The target is an IrrE N-terminal-like domain-containing protein from a Caulobacteraceae bacterium.

Target sequence: MDKIRIGYISFAILPFPNGFASNLDGKTDFTRQIIHIDEILSPEAKACTLLHEILHAVWALHALSDDDKEERIVTALGNGLAQVFRDNPKLLSFIKSSLN

Starting antibody Fv, numbered sequentially along each chain: VH: EVQLVESGPALVKPTQTLTLTCSFSGFSDSNSYIIDSWIRQPPGKALEWLALIVVIYGKDYITYSSSLKTRLTISKDTSKSQVVLTMTNMDPVDTATYYCARTTIRGTESARGFDLWGRGTLVTVSS VL: QPVLTQPPSASGTPGQRVTISCSGSSSDFGRVAVSWYQQVPGTAPKLLIYGDNKRPSGVPDRFSGSKSATSASLAISGLQSEDEADYYCAARFRDENAPYVFGGGTKLTVL

Predicted starting complex, target first:
Amino acid sequence: MDKIRIGYISFAILPFPNGFASNLDGKTDFTRQIIHIDEILSPEAKACTLLHEILHAVWALHALSDDDKEERIVTALGNGLAQVFRDNPKLLSFIKSSLN
Amino acid sequence: EVQLVESGPALVKPTQTLTLTCSFSGFSDSNSYIIDSWIRQPPGKALEWLALIVVIYGKDYITYSSSLKTRLTISKDTSKSQVVLTMTNMDPVDTATYYCARTTIRGTESARGFDLWGRGTLVTVSS
Amino acid sequence: QPVLTQPPSASGTPGQRVTISCSGSSSDFGRVAVSWYQQVPGTAPKLLIYGDNKRPSGVPDRFSGSKSATSASLAISGLQSEDEADYYCAARFRDENAPYVFGGGTKLTVL
């Protein structure tokens, strides 16, 4: 998957341009419409990082105003949702099949 | 398809500078980023990664092995289809087969590791 | 300085299942992707497994990979005489130099 639609915006999924010296797992760049994911991450860490960056995009597109709390809330929700999906393997298939 | 071929001297004297060239042919997928690396293997010993280069948005991103970085320079010239490694102050312990290798990165897909290797070139450092 | 540790040797008989371990010293080991390489003596290494457990096209499904927080494993089922080779794990870490690191290698003998 090399791009993702979130709301009305299509984000390209790319590695970090300077990710080989970066200390970040991922970043959402609204100006360039890019979600960066560090290429060195395991598949599970990439999935968790993508979920985290999707939550940042959803945060911004729904005009949430508590920016000083955004990272902590997104981290908690991202980690929590990842565990829900891990513990309930049929959940995503049910959601996908029901949302069309 | 892409192929990698190493070239350079088979014999180097101590203190001399080694220059190795990796010539590549074919085209990579336009939706992927290519990391080019140099890796060496002393006879009978383990693989050792030396350096990498990737071009993203027309800018070079370069990383060197920490123990060797003062001796290494890597560059890439896409118009000549070449990746070049320079290693200064060669010593007999640097005798090894030198490989160039590629890693392809695309979207959310797992990085493919070193999915393409050259045949390698043996460099002997001896008086 | 991250280190990947492999047993220096492994052996099995044709048809058996053999595993080769790769232990990471870094606390980041569980978060980074591991790849595995086969090297027949006198040849360049060949990619067997990437992204912890994925096979590139052309690699038989009797080769499989797995990964935990501190260890990775390569498994070879239905062992064949042509599987006699050296096997290396590798990973890239995010420390300040972001190095690729190879394990020390495992020599597999088919008895």

All structures and effects on binding are computed estimates that have not been tested by experiment.

Compared with the starting parent, the mutant with light V32L and light R94I is predicted to bind far more loosely. In the parent, light Val32 rests on target Ile40, and light Arg94 forms salt bridges with target Asp25 and Asp38. The mutant cannot be placed reliably on the target. Removing a positive charge beside two carboxylates is a likely cause, although the larger leucine may contribute.

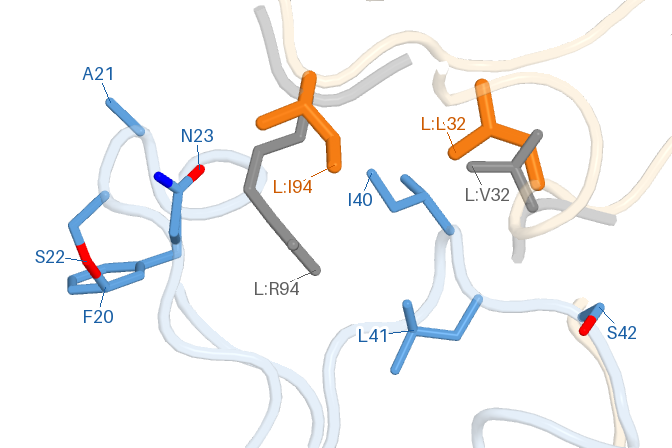
Light R94I and V32L are shown near target Ser22, Asn23 and Ile40, with old side chains gray, new ones orange and target residues blue. In every panel, a dashed line is a polar contact in that particular model; the text goes by what most predictions agree on, which may be fewer bonds.

With light G30K and light R94G, predicted affinity falls sharply, and again no dependable binding arrangement emerges. Light Gly30 only grazes target Ser42 in the parent, whereas glycine at light 94 removes the entire salt-bridging side chain. Loss of that arginine is common to both mutants, which suggests that it anchors the complex.

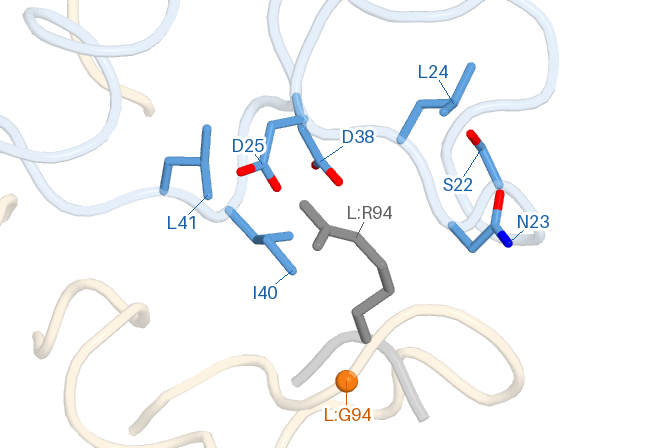
Light R94G is laid onto the parent's pose near target Asp25, Asp38 and Ile40.

Once heavy R112S and light K54S are introduced, binding is expected to increase. Heavy Arg112 in CDR-H3 has no persistent target contact, light Lys54 in CDR-L2 merely brushes target Pro43, and neither serine engages the target steadily. The contacts therefore do not explain the gain. Both substitutions pass into the new parent.

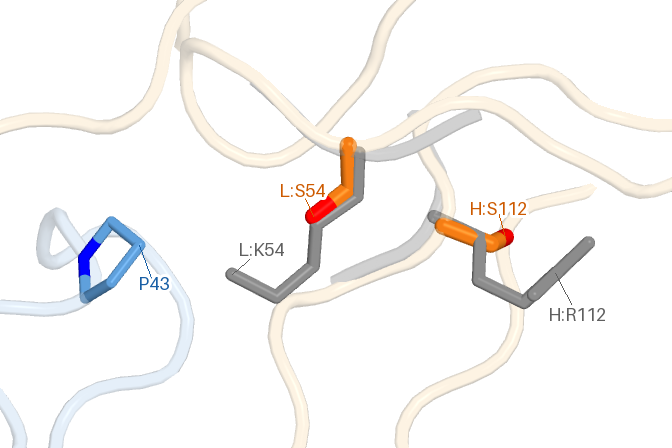
Light K54S and heavy R112S are shown with target Pro43.

Heavy Y57I with light G51S gives looser predicted binding than the parent. Heavy Tyr57 lies against target Leu14, but isoleucine only skims target Ile34. Light Ser51 and Asp52 gain packing on target Pro43, while the heavy Glu109 backbone loses its hydrogen bond to target Lys46. The losses apparently outweigh the gains, and the parent is kept.

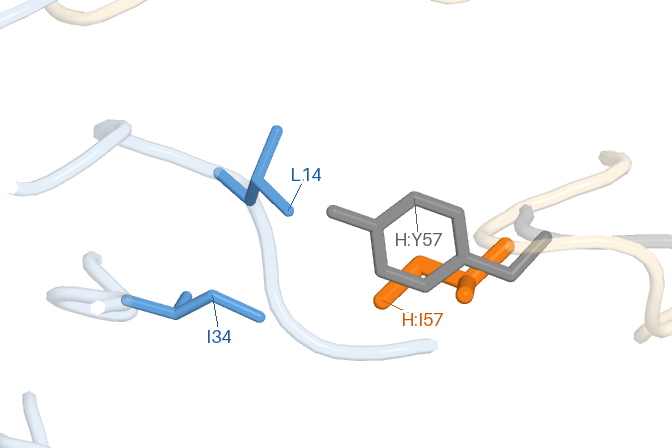
Heavy Y57I is shown with target Leu14 and Ile34.

For heavy I56Y, predicted affinity goes up. Isoleucine at this CDR-H2 position touches target Pro15 and Pro17. Tyrosine packs against target Phe16, Pro17, Phe20 and His36, and hydrogen bonds to His36 and the Pro15 backbone. An aromatic ring with a polar tip seems well suited to this ring-rich surface, and the mutant becomes the parent.

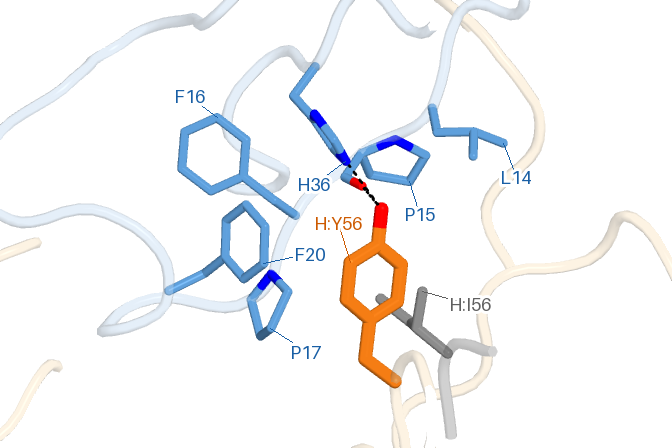
Heavy I56Y is shown among target Pro15, Phe16, Pro17, Phe20 and His36.

With heavy T108V in place, binding is expected to stay about level. Valine preserves the backbone-to-backbone hydrogen bond from CDR-H3 to target Met1 but lacks threonine's hydrogen-bonding hydroxyl. In exchange it packs against target Met1 and Lys46, and its backbone bonds to Lys46. The trade appears even, and the parent retains threonine.

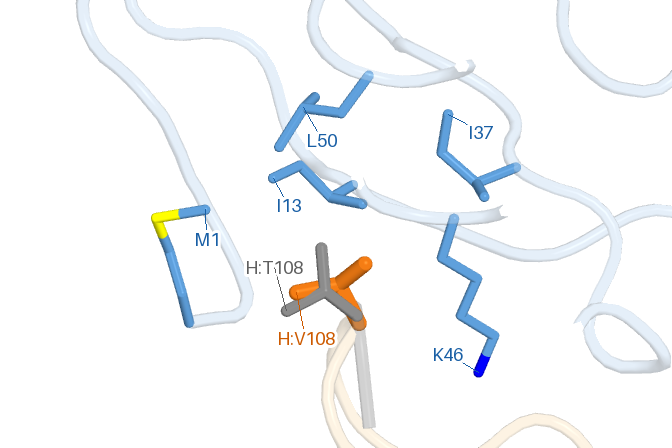
Heavy T108V is shown with target Met1, Ile13 and Lys46.

Relative to the parent, heavy Y33M with light V32T weakens modeled binding. Methionine in CDR-H1 covers the same target residues as tyrosine (Pro15, Phe16, Pro17 and Glu39) but loses the hydrogen bond to Glu39. Light Thr32, more polar than valine, makes only glancing contact with target Ile40. Either change could be responsible, and neither is kept.

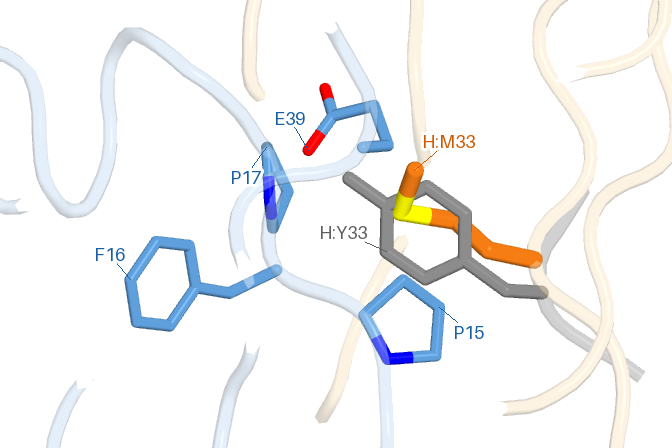
Heavy Y33M is shown with target Pro15, Phe16, Pro17 and Glu39.

For heavy G107K with light R94K, computed affinity drops steeply. Light Lys94 preserves the salt bridges to target Asp25 and Asp38, and heavy Lys107 packs against target Asp2, which glycine hardly touched. Elsewhere, heavy Val54 and Tyr56 lose contacts along target Pro15 to Pro17. The local contacts do not explain so large a decline; the interface may need arginine's shape, glycine's flexibility or both.

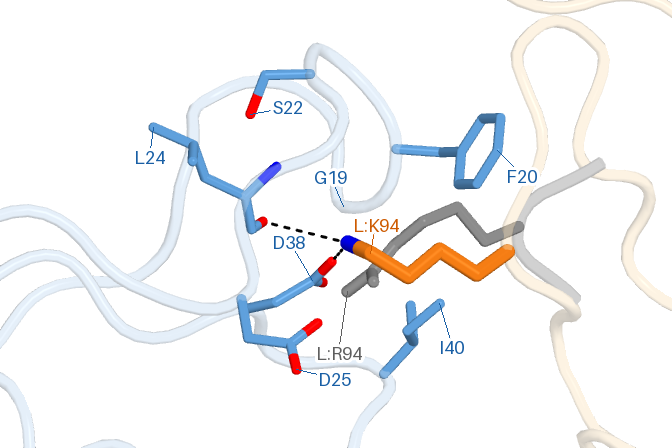
Light R94K is shown with target Leu24, Asp25, Asp38 and Ile40.

When heavy I35A and light R94H are combined, binding is expected to decrease greatly. Histidine, shorter than arginine and mostly uncharged, offers a hydrogen bond to target Asp38 in place of the salt bridges. Heavy Ala35 gives up only a faint contact with target Glu39, though heavy Tyr56 also loses its bond to target His36. The missing charge is a plausible cause, but the alanine may also unsettle neighboring loops.

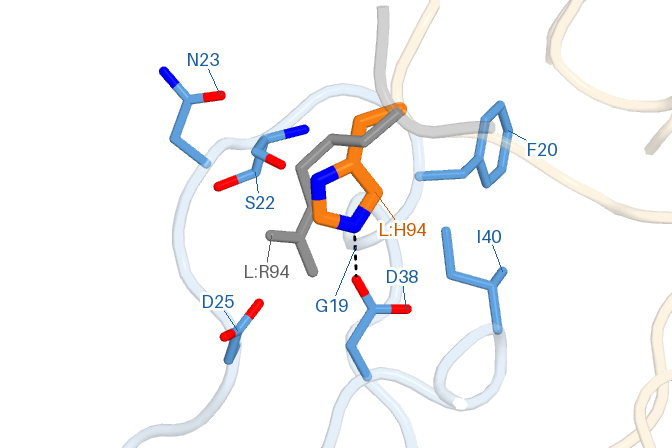
Light R94H is shown with target Asp25, Asp38 and Ile40.

Heavy I35V with heavy T108Y is predicted to bind less tightly than the parent. Heavy Tyr108 contacts target Asp2, Ile13 and Leu50 but abandons threonine's hydrogen bonds to target Met1, while heavy Val35 has no lasting target contact. The ring may be too bulky to preserve the backbone pairing, although its effect is not isolated. The parent stands.

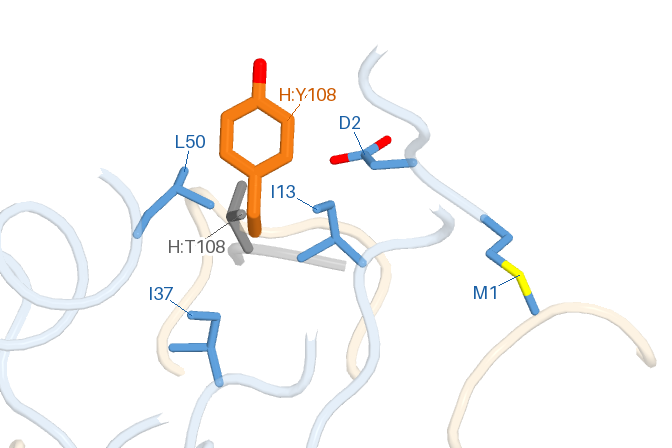
Heavy T108Y is shown with target Met1, Asp2, Ile13 and Leu50.

With heavy Y56F and heavy S110R, predicted affinity is much lower. Phenylalanine still meets target Pro17 and His36, but without a hydroxyl it cannot make tyrosine's hydrogen bonds, and it also leaves target Phe20. Heavy Arg110 reaches target Pro43, whereas serine had no regular partner. The hydroxyl probably matters, though the added arginine may share the blame.

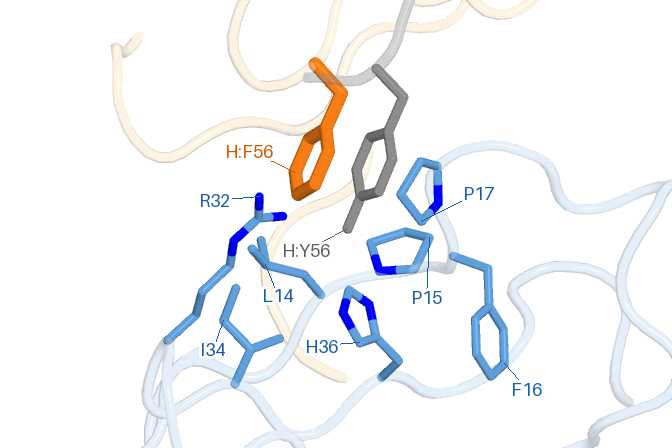
Heavy Y56F is shown with target Leu14, Pro15, Pro17 and His36.

Once heavy Y56L and light R31V are made, binding is expected to fall far below that of the parent. Of tyrosine's contacts, leucine retains only target Pro17. Light Val31 in CDR-L1 keeps the backbone hydrogen bond to target Ser42 but forfeits arginine's salt bridge to target Asp25. Both losses plausibly contribute, and the mutant is set aside.

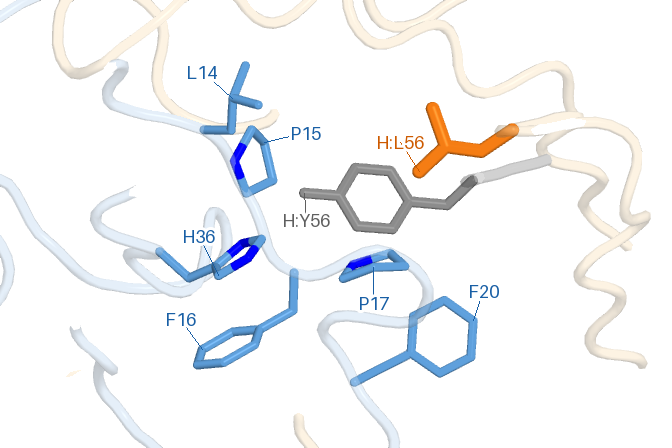
Heavy Y56L is shown with target Pro17, Phe20 and His36.

Compared with the parent, heavy Y33F with light A98I produces looser computed binding. Heavy Phe33 stays on target Pro15 and Pro17 but loses target Phe16 and the hydrogen bond to target Glu39. Light Ile98 loses alanine's contact with target Asn18. Both replacements of heavy Tyr33 thus hint that its hydroxyl is useful, although neither is tested alone.

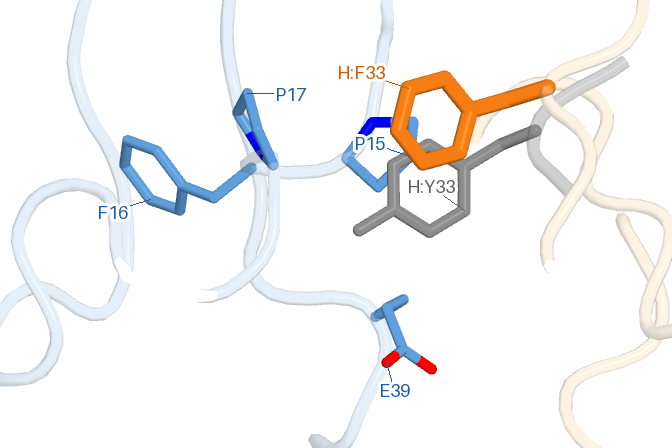
Heavy Y33F is shown with target Pro15, Phe16, Pro17 and Glu39.

For heavy Y57L with heavy T108V, predicted affinity rises. Heavy Leu57 exchanges tyrosine's contact with target Ile34 for packing on target Phe20 and Arg32. Heavy Val108 keeps the backbone pairing with target Met1 and packs against Met1, Ile13 and Lys46. Because T108V alone is about neutral in this parent, the gain presumably comes from leucine, by itself or together with valine. Shape may matter, since the earlier isoleucine at heavy 57 makes no such contacts. Both substitutions are carried forward.

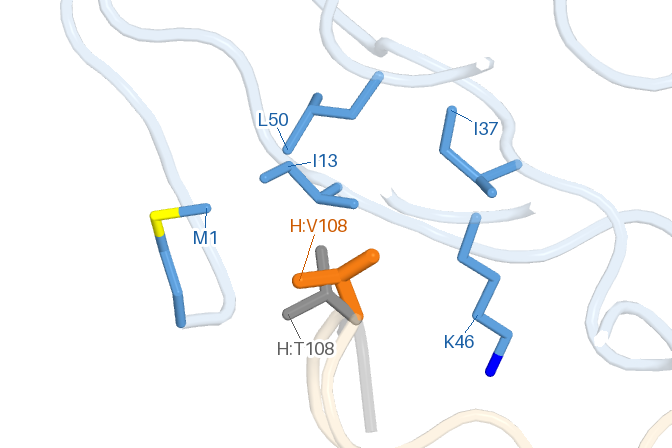
Heavy T108V is shown with target Met1, Ile13, Lys46 and Leu50.

With light D52G, binding is expected to decrease relative to the new parent. The aspartate in CDR-L2 rests against target Pro43, and glycine leaves that helical residue without this partner. As a single substitution, it suggests that even this modest packing is useful, and the aspartate stays.

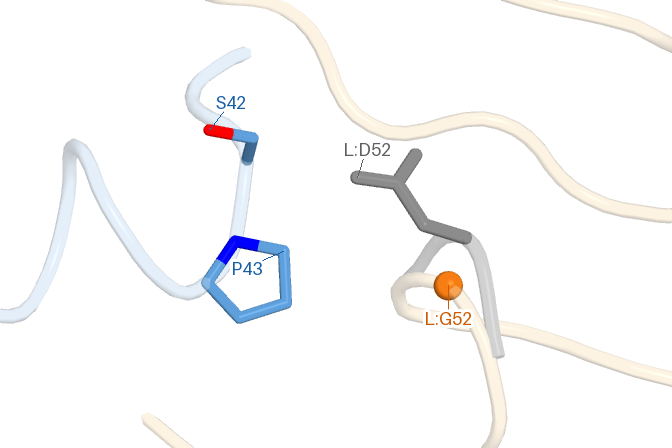
Light D52G is shown with target Ser42 and Pro43.

Light D52W with light R92K yields far weaker predicted binding than the parent. Tryptophan still contacts target Pro43, and lysine keeps the salt bridge to target Glu39 but loses arginine's packing on target Ile40. Heavy Ile105 and light Arg94 also lose packing on target Glu39 and Asp25, respectively. Tryptophan's bulk or lysine's narrower tip may disturb the fit, and neither is adopted.

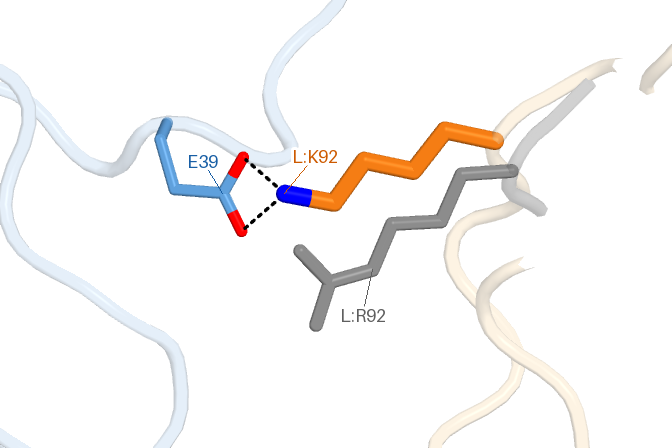
Light R92K is shown beside target Glu39, with the parent laid onto the mutant's pose.

The best design carries heavy I56Y, Y57L, T108V and R112S with light K54S, and is predicted to bind far better than the starting antibody.

Final sequence: VH: EVQLVESGPALVKPTQTLTLTCSFSGFSDSNSYIIDSWIRQPPGKALEWLALIVVYLGKDYITYSSSLKTRLTISKDTSKSQVVLTMTNMDPVDTATYYCARTTIRGVESASGFDLWGRGTLVTVSS VL: QPVLTQPPSASGTPGQRVTISCSGSSSDFGRVAVSWYQQVPGTAPKLLIYGDNSRPSGVPDRFSGSKSATSASLAISGLQSEDEADYYCAARFRDENAPYVFGGGTKLTVL

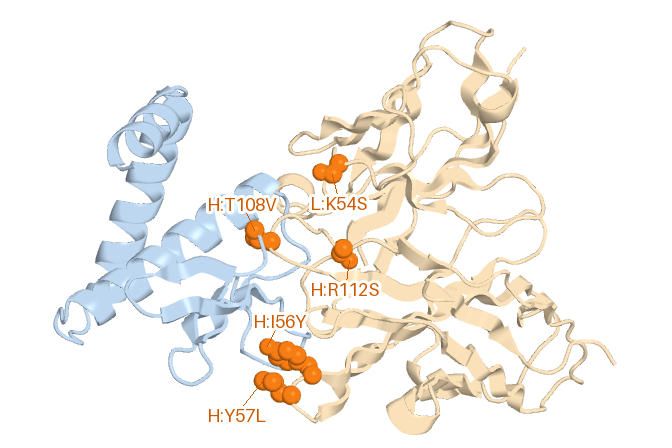
The final complex is shown with the target pale blue, the binder pale orange and side chains that differ from the start as orange spheres.

The predictions favor a heavy chain that covers the target's surface from Leu14 to Phe20, with tyrosines at heavy 33 and 56, the latter hydrogen bonding to target His36, and leucine at heavy 57. Heavy 108 suits a compact threonine or valine whose backbone pairs with target Met1. Serines at heavy 112 and light 54 are favored as a pair, for reasons that remain unclear.

On the light chain, the predictions favor arginines at 31, 92 and 94 facing target Asp25, Asp38 and Glu39, valine at 32 against target Ile40, and aspartate at 52 against target Pro43. Although most of the evidence comes from paired substitutions, it argues against removing the hydroxyls of heavy Tyr33 and Tyr56, adding bulk at heavy 107 or 108, or replacing these arginines, even with lysine.